# Refining a Minibinder Against a WXG100 Family Secretion Target

The target is a WXG100 family type VII secretion target from Bacillales; the sequence shown may be one domain of it.

Target sequence: MMDDKKISQYLNDIQNLSAAESELDTFIGSLREAQLKYRDSIEQLYSWKAGEAKERASQWSADFFLELSKKIHRLEDKRYDIIQTRKRLDSLMRAEINSGPKW

Starting binder sequence: MSLRSLVEAIARIYRGPFGRIPEIIENLIEQPSAFPEDGPSGSSSSETIERLQEALIEAADRLEDVIERYIDR

Co-folded model of the target and the binder:
């Protein structure tokens, strides 16, 4: 016998996880776009400089780029965790369906 | 605690302070007269750049925190 309430709860959770993945993917894309625009802006601001001023601007850009890249990578890991959680719930839901009525 | 709260929390960070960063960057590029002539020695440009860095890092940190509260250890 299928448990319609339990299956509905699985479906609701799967749907919300898909929505969370989509929002996170958009956010990660926006972070990367902002990161690249920031780098381009720094390069434009100091493109005419040489020596110490350019070296300092290059250091700012490199340090920030590296730090933000690490955080974006962690967010991609979290996106993967959301996907794996959704897959696990789908498996549990399919097991619930199969334990009920014969097919 | 619900997964809909997670979706809403992510969207709130995106639409809040983070959502203004691309606009700030474009305004900085579109107004060259606002650029300091001496680059890093110009304090107002350095402060704007530093604030942009801080905003991006904060947004990423908050997003990671929010997801960890709902999804994982």
């Amino acid at each position: 016998m299928m448990d319609d309430k339990k299956i509905s709860q699985y479906l609701n959770d799967i749907q919300n996880l898909s929505a969370a993945e989509s929002e996170l993917d958009t956010f990660i894309g926006s972070l990367r776009e902002a990161q690249l625009k920031y780098r381009d802006s720094i390069e434009q601001l100091y493109s005419w400089k040489a020596g110490e001023a350019k070296e300092r601007a290059s250091q700012w850009s490199a340090d920030f780029f590296l730090e933000l890249s690490k955080k974006i990578h962690r967010l991609e890991d979290k996106r993967y965790d959301i996907i794996q959680t959704r897959k696990r719930l789908d498996s549990l839901m399919r097991a619930e369906i199969n334990s009920g009525p014969k097919w | 605690m619900s997964l809909r709260s997670l979706v809403e929390a992510i969207a709130r960070i995106y639409r809040g302070p983070f959502g203004r960063i691309p606009e700030i960057i474009e305004n900085l590029i579109e107004q060259p007269s606002a650029f300091p002539e001496d680059g890093p020695s110009g304090s107002s440009s350095s402060e704007t750049i530093e604030r942009l860095q801080e905003a991006l890092i904060e947004a990423a940190d908050r997003l990671e925190d929010v997801i960890e509260r709902y999804i994982d250890r």

Nothing here was tested at the bench: the structures, the contacts and every effect on binding are a model's predictions.

## Trial 1: P36L

The first parent was the starting design, and the swap replaced Pro36, in the loop between the binder's two helices, with leucine. Scoring P36L suggests poorer binding to the target, as a prediction. Pro36 had made no steady contact with the target, and the model could not place Leu36 with confidence. The contacts therefore do not explain the drop. The parent stayed as it was.

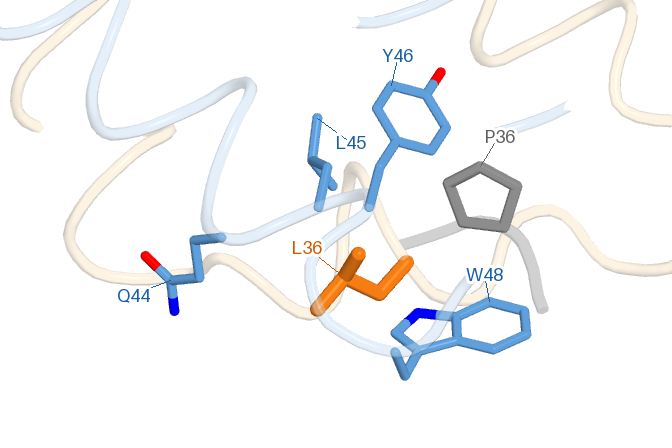
Close-up of P36L, laid onto the parent's pose, with the old side chain gray, the new one orange and target residues Gln44, Leu45, Tyr46 and Trp48 blue. Only one of the repeated predictions is pictured each time, with dashes for its possible hydrogen bonds; some don't hold up in repeat predictions, and the text doesn't count them.

## Trial 2: Y14L and I71F

This trial paired a swap in helix 1 with one near the end of helix 2. Together, Y14L and I71F seem to diminish the predicted affinity. In the parent, Tyr14 lay against the target's Phe27 and hydrogen-bonded to its Ser30, while Ile71 touched the target's Asp81 and Ile82. Neither new side chain was placed reliably. Leucine cannot make a side-chain hydrogen bond, which may have contributed, but the trial does not separate the two swaps. Both were dropped.

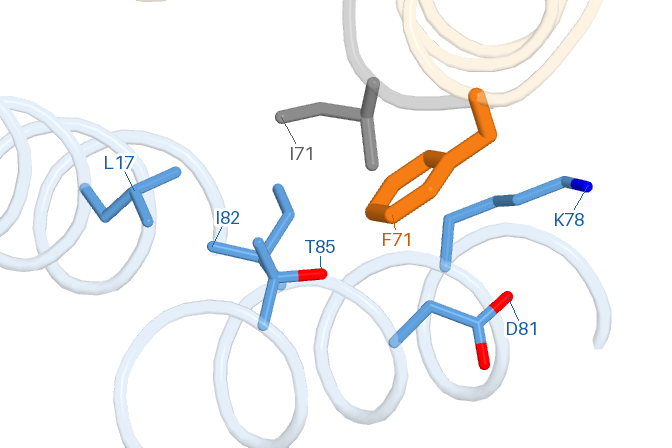
Close-up of I71F, with target residues Leu17, Lys78, Asp81, Ile82 and Thr85.

## Trial 3: A59L

The A59L variant was built from the same parent, with a larger side chain in helix 2. Toward the target, it is predicted to be the weaker binder. Ala59 had rested against the target's Phe27; for Leu59 the model offered no dependable position. Leucine is much bulkier than alanine, so crowding beside Phe27 is a reasonable inference. Ala59 was kept.

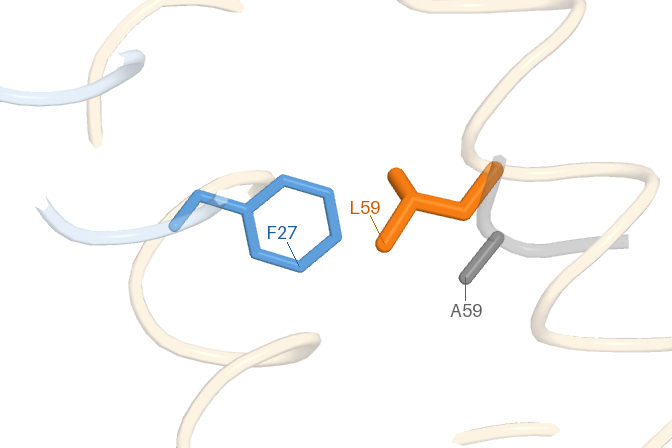
Close-up of A59L beside target residue Phe27.

## Trial 4: V7L and D38E

One swap enlarged a nonpolar side chain in helix 1; the other lengthened an acidic one in the loop. The variant with V7L and D38E shows poorer predicted binding. Val7 had nestled against the target's Ala19 and Ala20, whereas Asp38 had no lasting contact. Neither replacement could be positioned with confidence. The extra bulk of Leu7 may have suited the two small alanines poorly, though D38E could also have played a part. The parent was unchanged.

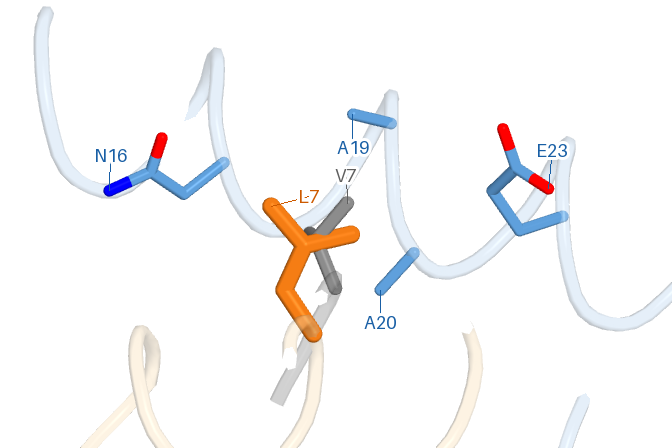
Close-up of V7L, with target residues Asn16, Ala19, Ala20 and Glu23.

## Trial 5: L3I and D38T

Here Leu3, near the start of helix 1, became isoleucine, and the loop's Asp38 became threonine. Predicted engagement of the target by the L3I and D38T variant waned. Leu3 had touched the target's Asp13, Asn16 and Leu17; Asp38 had again contributed no steady contact. The placement of both new residues was uncertain. Leucine and isoleucine are alike in size and polarity, and the contacts give no clear reason for the decline. Neither swap was carried forward.

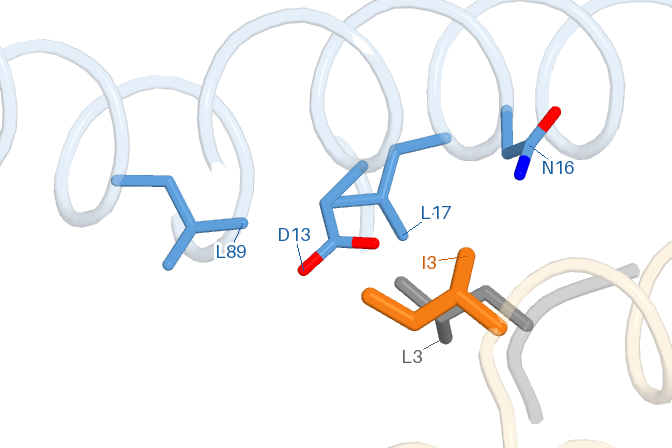
Close-up of L3I, with target residues Asp13, Asn16, Leu17 and Leu89.

## Trial 6: A60H

This swap put histidine in place of Ala60 in helix 2. Scoring A60H suggests poorer binding to the target, again as a prediction. Ala60 had sat against the target's Lys71, and the model found no trustworthy position for His60. The larger ring may not have fitted where a small side chain had been. The parent kept its alanine.

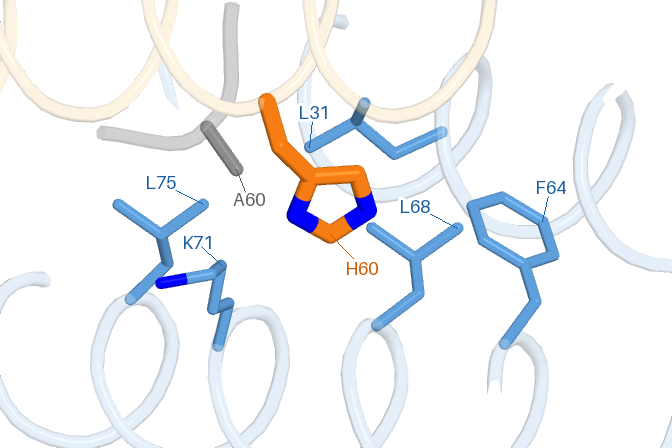
Close-up of A60H, laid onto the parent's pose, with target residues Leu31, Phe64, Leu68, Lys71 and Leu75.

## Trial 7: L3V and F18L

Both swaps fell in helix 1, and both kept the side chains nonpolar. Together, L3V and F18L seem to diminish the predicted affinity. Leu3 had met the target's Asp13, Asn16 and Leu17, and Phe18 had covered its Phe27, Ser30 and Leu31. Val3 and Leu18 were both left without a confident placement. The contacts do not show why, nor which swap mattered more. The parent went on unaltered.

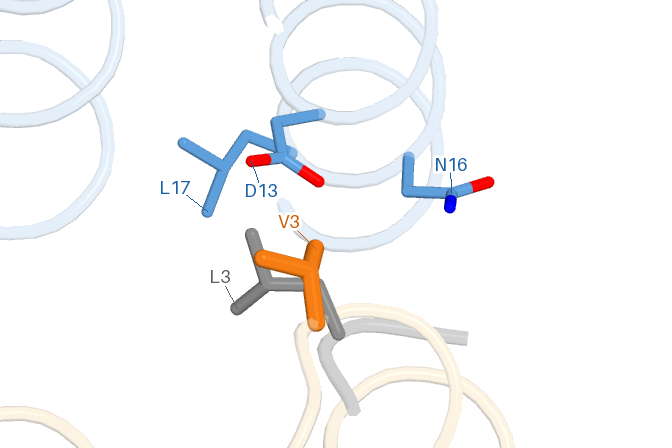
Close-up of L3V, with target residues Asp13, Asn16 and Leu17.

## Trial 8: P40S

The P40S variant was built from the running best, with serine replacing a loop proline. Toward the target, it is predicted to be the weaker binder. Pro40 had lain against the target's Trp60, while Ser40 had no reliably modelled position. Serine is smaller and more polar, so it probably offers a large aromatic residue less nonpolar surface. Pro40 remained in the parent.

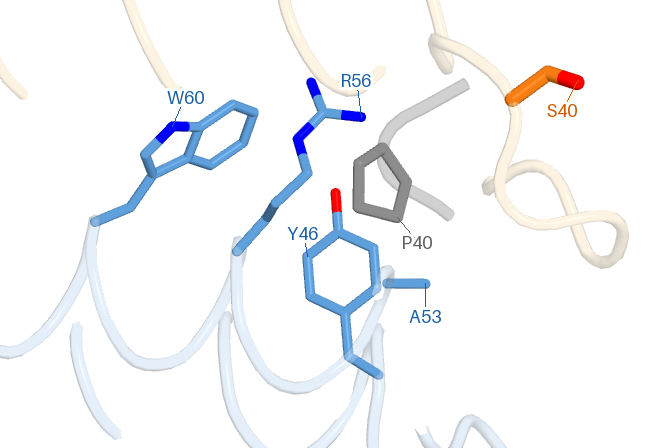
Close-up of P40S, laid onto the parent's pose, with target residues Tyr46, Ala53, Arg56 and Trp60.

## Trial 9: L3P and L63M

This pair placed proline near the start of helix 1 and methionine in helix 2. The variant with L3P and L63M shows better predicted binding. Pro3 kept the contacts of Leu3 with the target's Asp13, Asn16 and Leu17, and Met63 kept those of Leu63 with its Leu24, Phe27 and Leu75. Elsewhere, the binder's Ser45 gained contact with the target's Leu45 and its Tyr70 with the target's Leu17, while Ile71 lost Ile82. The gain may reflect those shifts, but it cannot be assigned to either swap. Both entered the new parent.

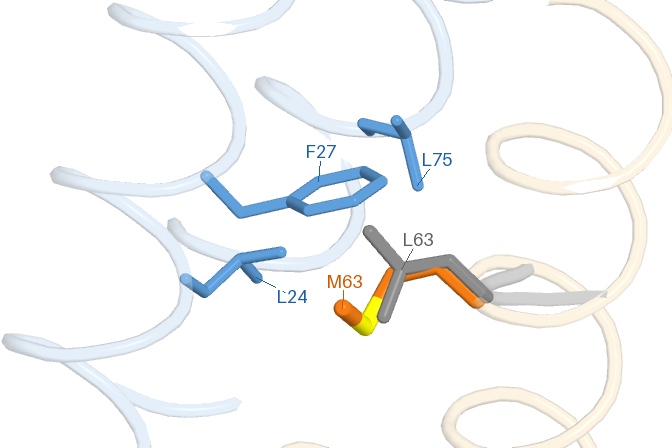
Close-up of L63M, with target residues Leu24, Phe27 and Leu75.

## Trial 10: I49A

The single swap shortened Ile49, at the start of helix 2, to alanine. Predicted engagement of the target by the I49A variant intensified. Ile49 had touched the target's Tyr38, Ile42 and Trp60; Ala49 kept Tyr38 and Trp60 but gave up Ile42. The binder's Leu56 gained Ala34 and its Ile57 gained Leu68, while Ser45 lost Leu45. A smaller residue here may have let the neighboring side chains settle better. Ala49 joined the parent.

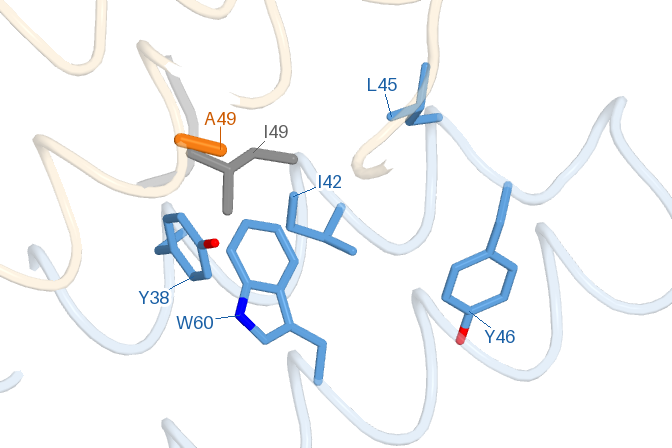
Close-up of I49A, with target residues Tyr38, Ile42, Leu45, Tyr46 and Trp60.

## Trial 11: P3E

Position 3 was revisited, this time with an acidic side chain. Scoring P3E suggests poorer predicted binding to the target. Pro3 had rested on the target's Asp13, Asn16 and Leu17, and Glu3 held none of them steadily. A negative charge near Asp13 would be expected to meet repulsion, and glutamate is also a poor partner for Leu17. Pro3 stayed.

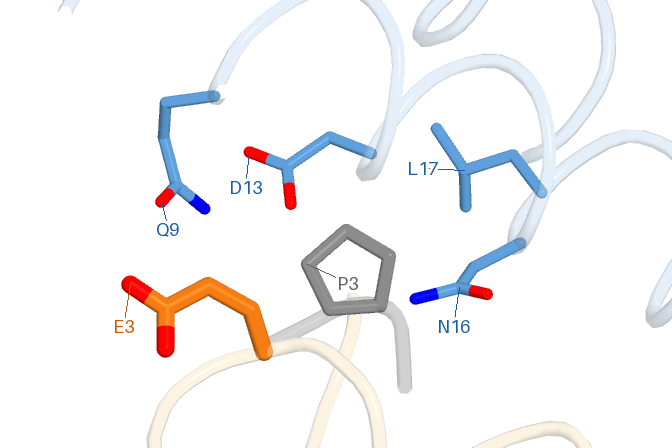
Close-up of P3E, with target residues Gln9, Asp13, Asn16 and Leu17.

## Trial 12: I71Y

Position 71, near the end of helix 2, now received tyrosine. I71Y seems to enhance the predicted affinity. Ile71 had only packed against the target's Asp81 and Ile82. Tyr71 hydrogen-bonded to the backbone of both residues and to Thr85, and packed on Asp81 and Thr85. Its hydroxyl group, which isoleucine lacks, is the likely source of the improvement. Tyr71 was carried forward.

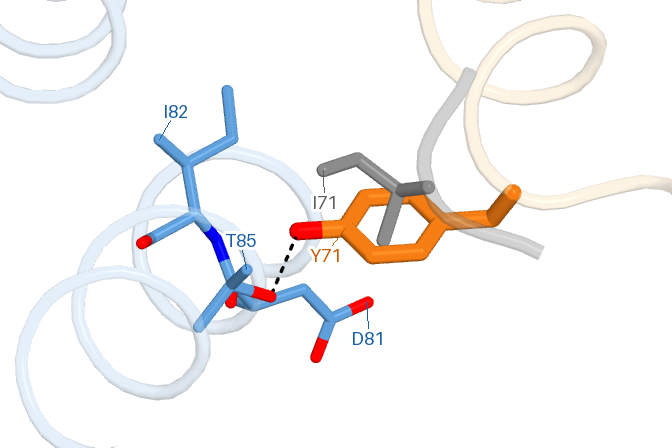
Close-up of I71Y, with target residues Asp81, Ile82 and Thr85.

## Trial 13: F18M and I25Q

The F18M and I25Q variant was built from the running best, with both swaps in helix 1. Toward the target, it is predicted to be the stronger binder. Met18 kept all the contacts of Phe18, with the target's Phe27, Ser30 and Leu31. Gln25 kept Lys37, lost Ala34 and gained a hydrogen bond to Ser41. Two contacts vanished elsewhere: Ile29 with Ser41, and a hydrogen bond from the backbone of Ala49 to Tyr38. The new polar contact may have helped, but the swaps were not tested apart. Both joined the parent.

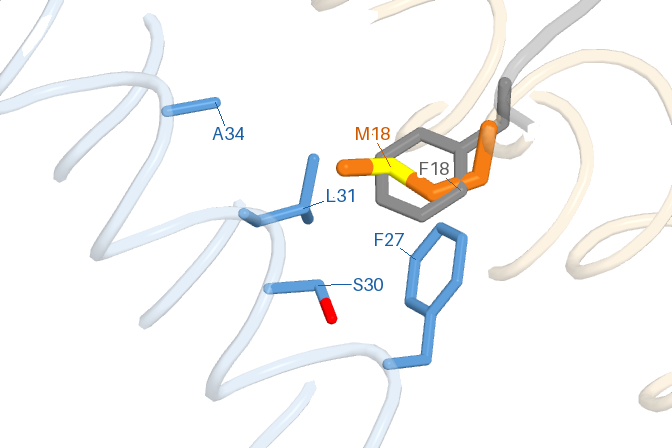
Close-up of F18M, with target residues Phe27, Ser30, Leu31 and Ala34.

## Trial 14: I29N

This swap placed a polar side chain late in helix 1. The I29N variant shows roughly unchanged predicted binding. Ile29 had made only marginal contact with the target's Ser41, and Asn29 formed a hydrogen bond to it. One such bond at the margin may have been offset by the loss of nonpolar surface. With no clear advantage, the swap was not adopted.

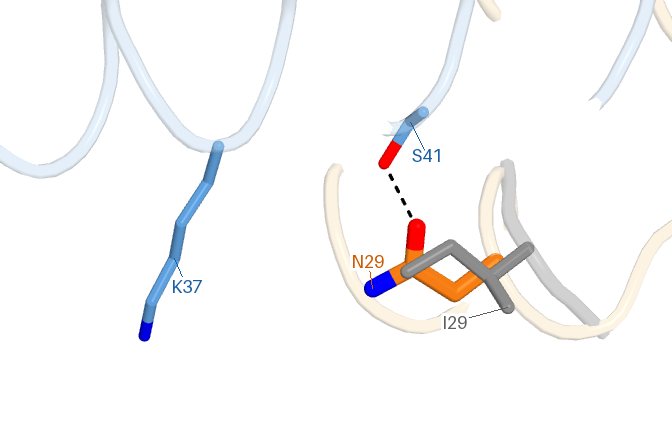
Close-up of I29N, with target residues Lys37 and Ser41.

## Trial 15: L28V and F35W

Leu28, in helix 1, was trimmed to valine while Phe35, in the loop, was enlarged to tryptophan. Predicted engagement of the target by the L28V and F35W variant waned. Leu28 had packed against the target's Tyr38, Ser41 and Leu45; Val28 held no steady contact, perhaps because it is smaller. Trp35 gained Leu45, where Phe35 had only grazed Lys49, and Ile29 gained Lys37. Against this, Tyr14 lost its hydrogen bond to Ser30, and Ala49 its packing on Tyr38. The parent was retained.

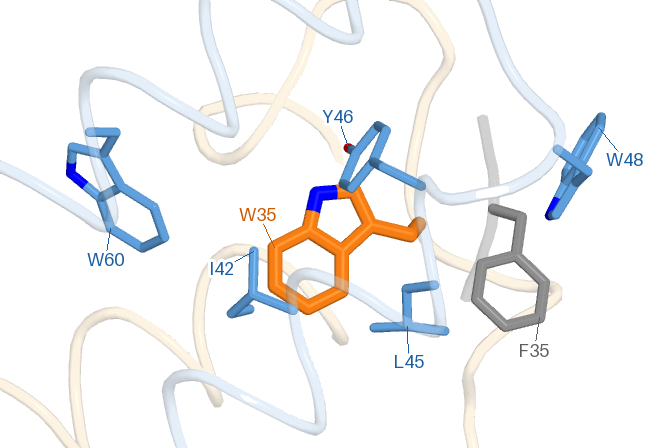
Close-up of F35W, with target residues Ile42, Leu45, Tyr46, Trp48 and Trp60.

## Trial 16: Q53F and A60W

Two large aromatic side chains were introduced into helix 2. Scoring Q53F and A60W together suggests far poorer predicted binding to the target. Gln53 had hydrogen-bonded to the target's Tyr38 and packed on Tyr38, Trp60 and Phe64, and Ala60 had touched Lys71. The model could place neither aromatic with confidence. Phenylalanine cannot replace glutamine's side-chain hydrogen bond, and tryptophan is far larger than alanine; either could have contributed. Both swaps were rejected.

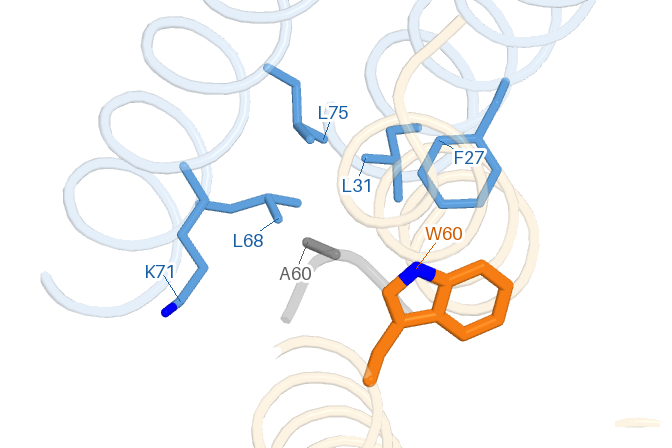
Close-up of A60W, laid onto the parent's pose, with target residues Phe27, Leu31, Leu68, Lys71 and Leu75.

## Trial 17: Y14K and E68D

One swap gave helix 1 a positive charge; the other shortened an acidic side chain in helix 2. Together, Y14K and E68D seem to enhance the predicted affinity. Tyr14 had packed on the target's Thr26 and Phe27 and hydrogen-bonded to Ser30. Lys14 kept Phe27, formed a salt bridge with Glu23, and hydrogen-bonded to Thr26 and the backbone of Glu23. Asp68 preserved the salt bridge of Glu68 with Lys78 but not its packing. The binder's Glu64 also gained contact with Lys78, and its Arg73 a salt bridge with Asp81. Added charge pairing may explain the gain, though credit cannot be divided between the swaps. Both were accepted.

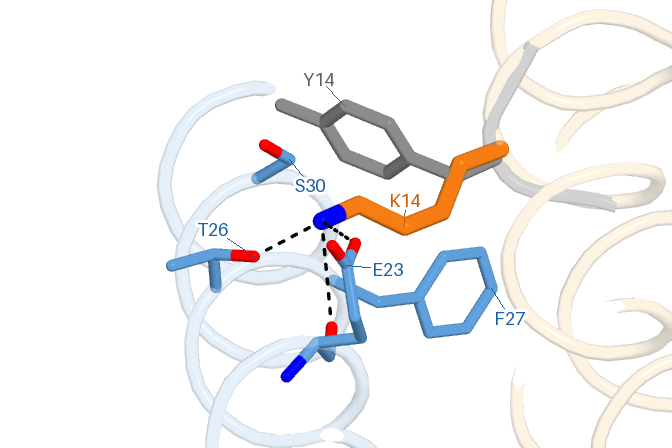
Close-up of Y14K, with target residues Glu23, Thr26, Phe27 and Ser30.

## The Final Design

The Trial 17 variant was the overall best, predicted to bind far better than the starting design. It carries L3P, Y14K, F18M, I25Q, I49A, L63M, E68D and I71Y.

Final binder sequence: MSPRSLVEAIARIKRGPMGRIPEIQENLIEQPSAFPEDGPSGSSSSETAERLQEALIEAADRMEDVIDRYYDR

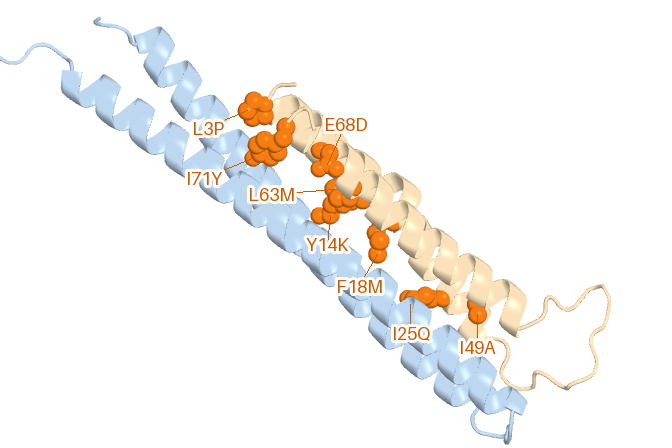
The whole final complex, with the target pale blue, the binder pale orange, and side chains that differ from the start shown as orange spheres.

## What This Target Wants from a Binder

The predictions favor two helices that lay nonpolar side chains along the target's helices and place charged or polar groups where they find partners.

In helix 1, position 3 favors compact, nonpolar proline, although its gain came alongside L63M. Glutamate, tested alone, should be avoided near Asp13. Val7, Ile10 and Ile13 cover Ala19, Ala20, Glu23 and Phe27, and the one attempt to enlarge Val7 fared worse alongside a loop swap. Position 14 appears to suit lysine, which can pair with Glu23, while methionine at 18 and glutamine at 25 were favored as a pair. Leu28 is worth keeping against Tyr38 and Leu45, though its trimming was tested only together with F35W.

In helix 2, Ala49 was favored on its own. Ala59 and Ala60 should stay small: leucine at 59 and histidine at 60 each lowered the predicted binding alone. Gln53 offers Tyr38 a hydrogen bond, and Leu56, Ile57, Met63 and Ile67 supply nonpolar cover. Acidic residues at 61, 64 and 68 suit the basic Lys71, Arg74 and Lys78. Tyr71 has the clearest support, since it improved the prediction alone by adding hydrogen bonds near Asp81. Arg73 complements the charge of that same aspartate.

In the loop, the predictions favor keeping Pro36 and Pro40, the latter against Trp60. Overall, they advise against bulk where alanine already fits, against acid beside Asp13, and against giving up a polar contact without replacing it.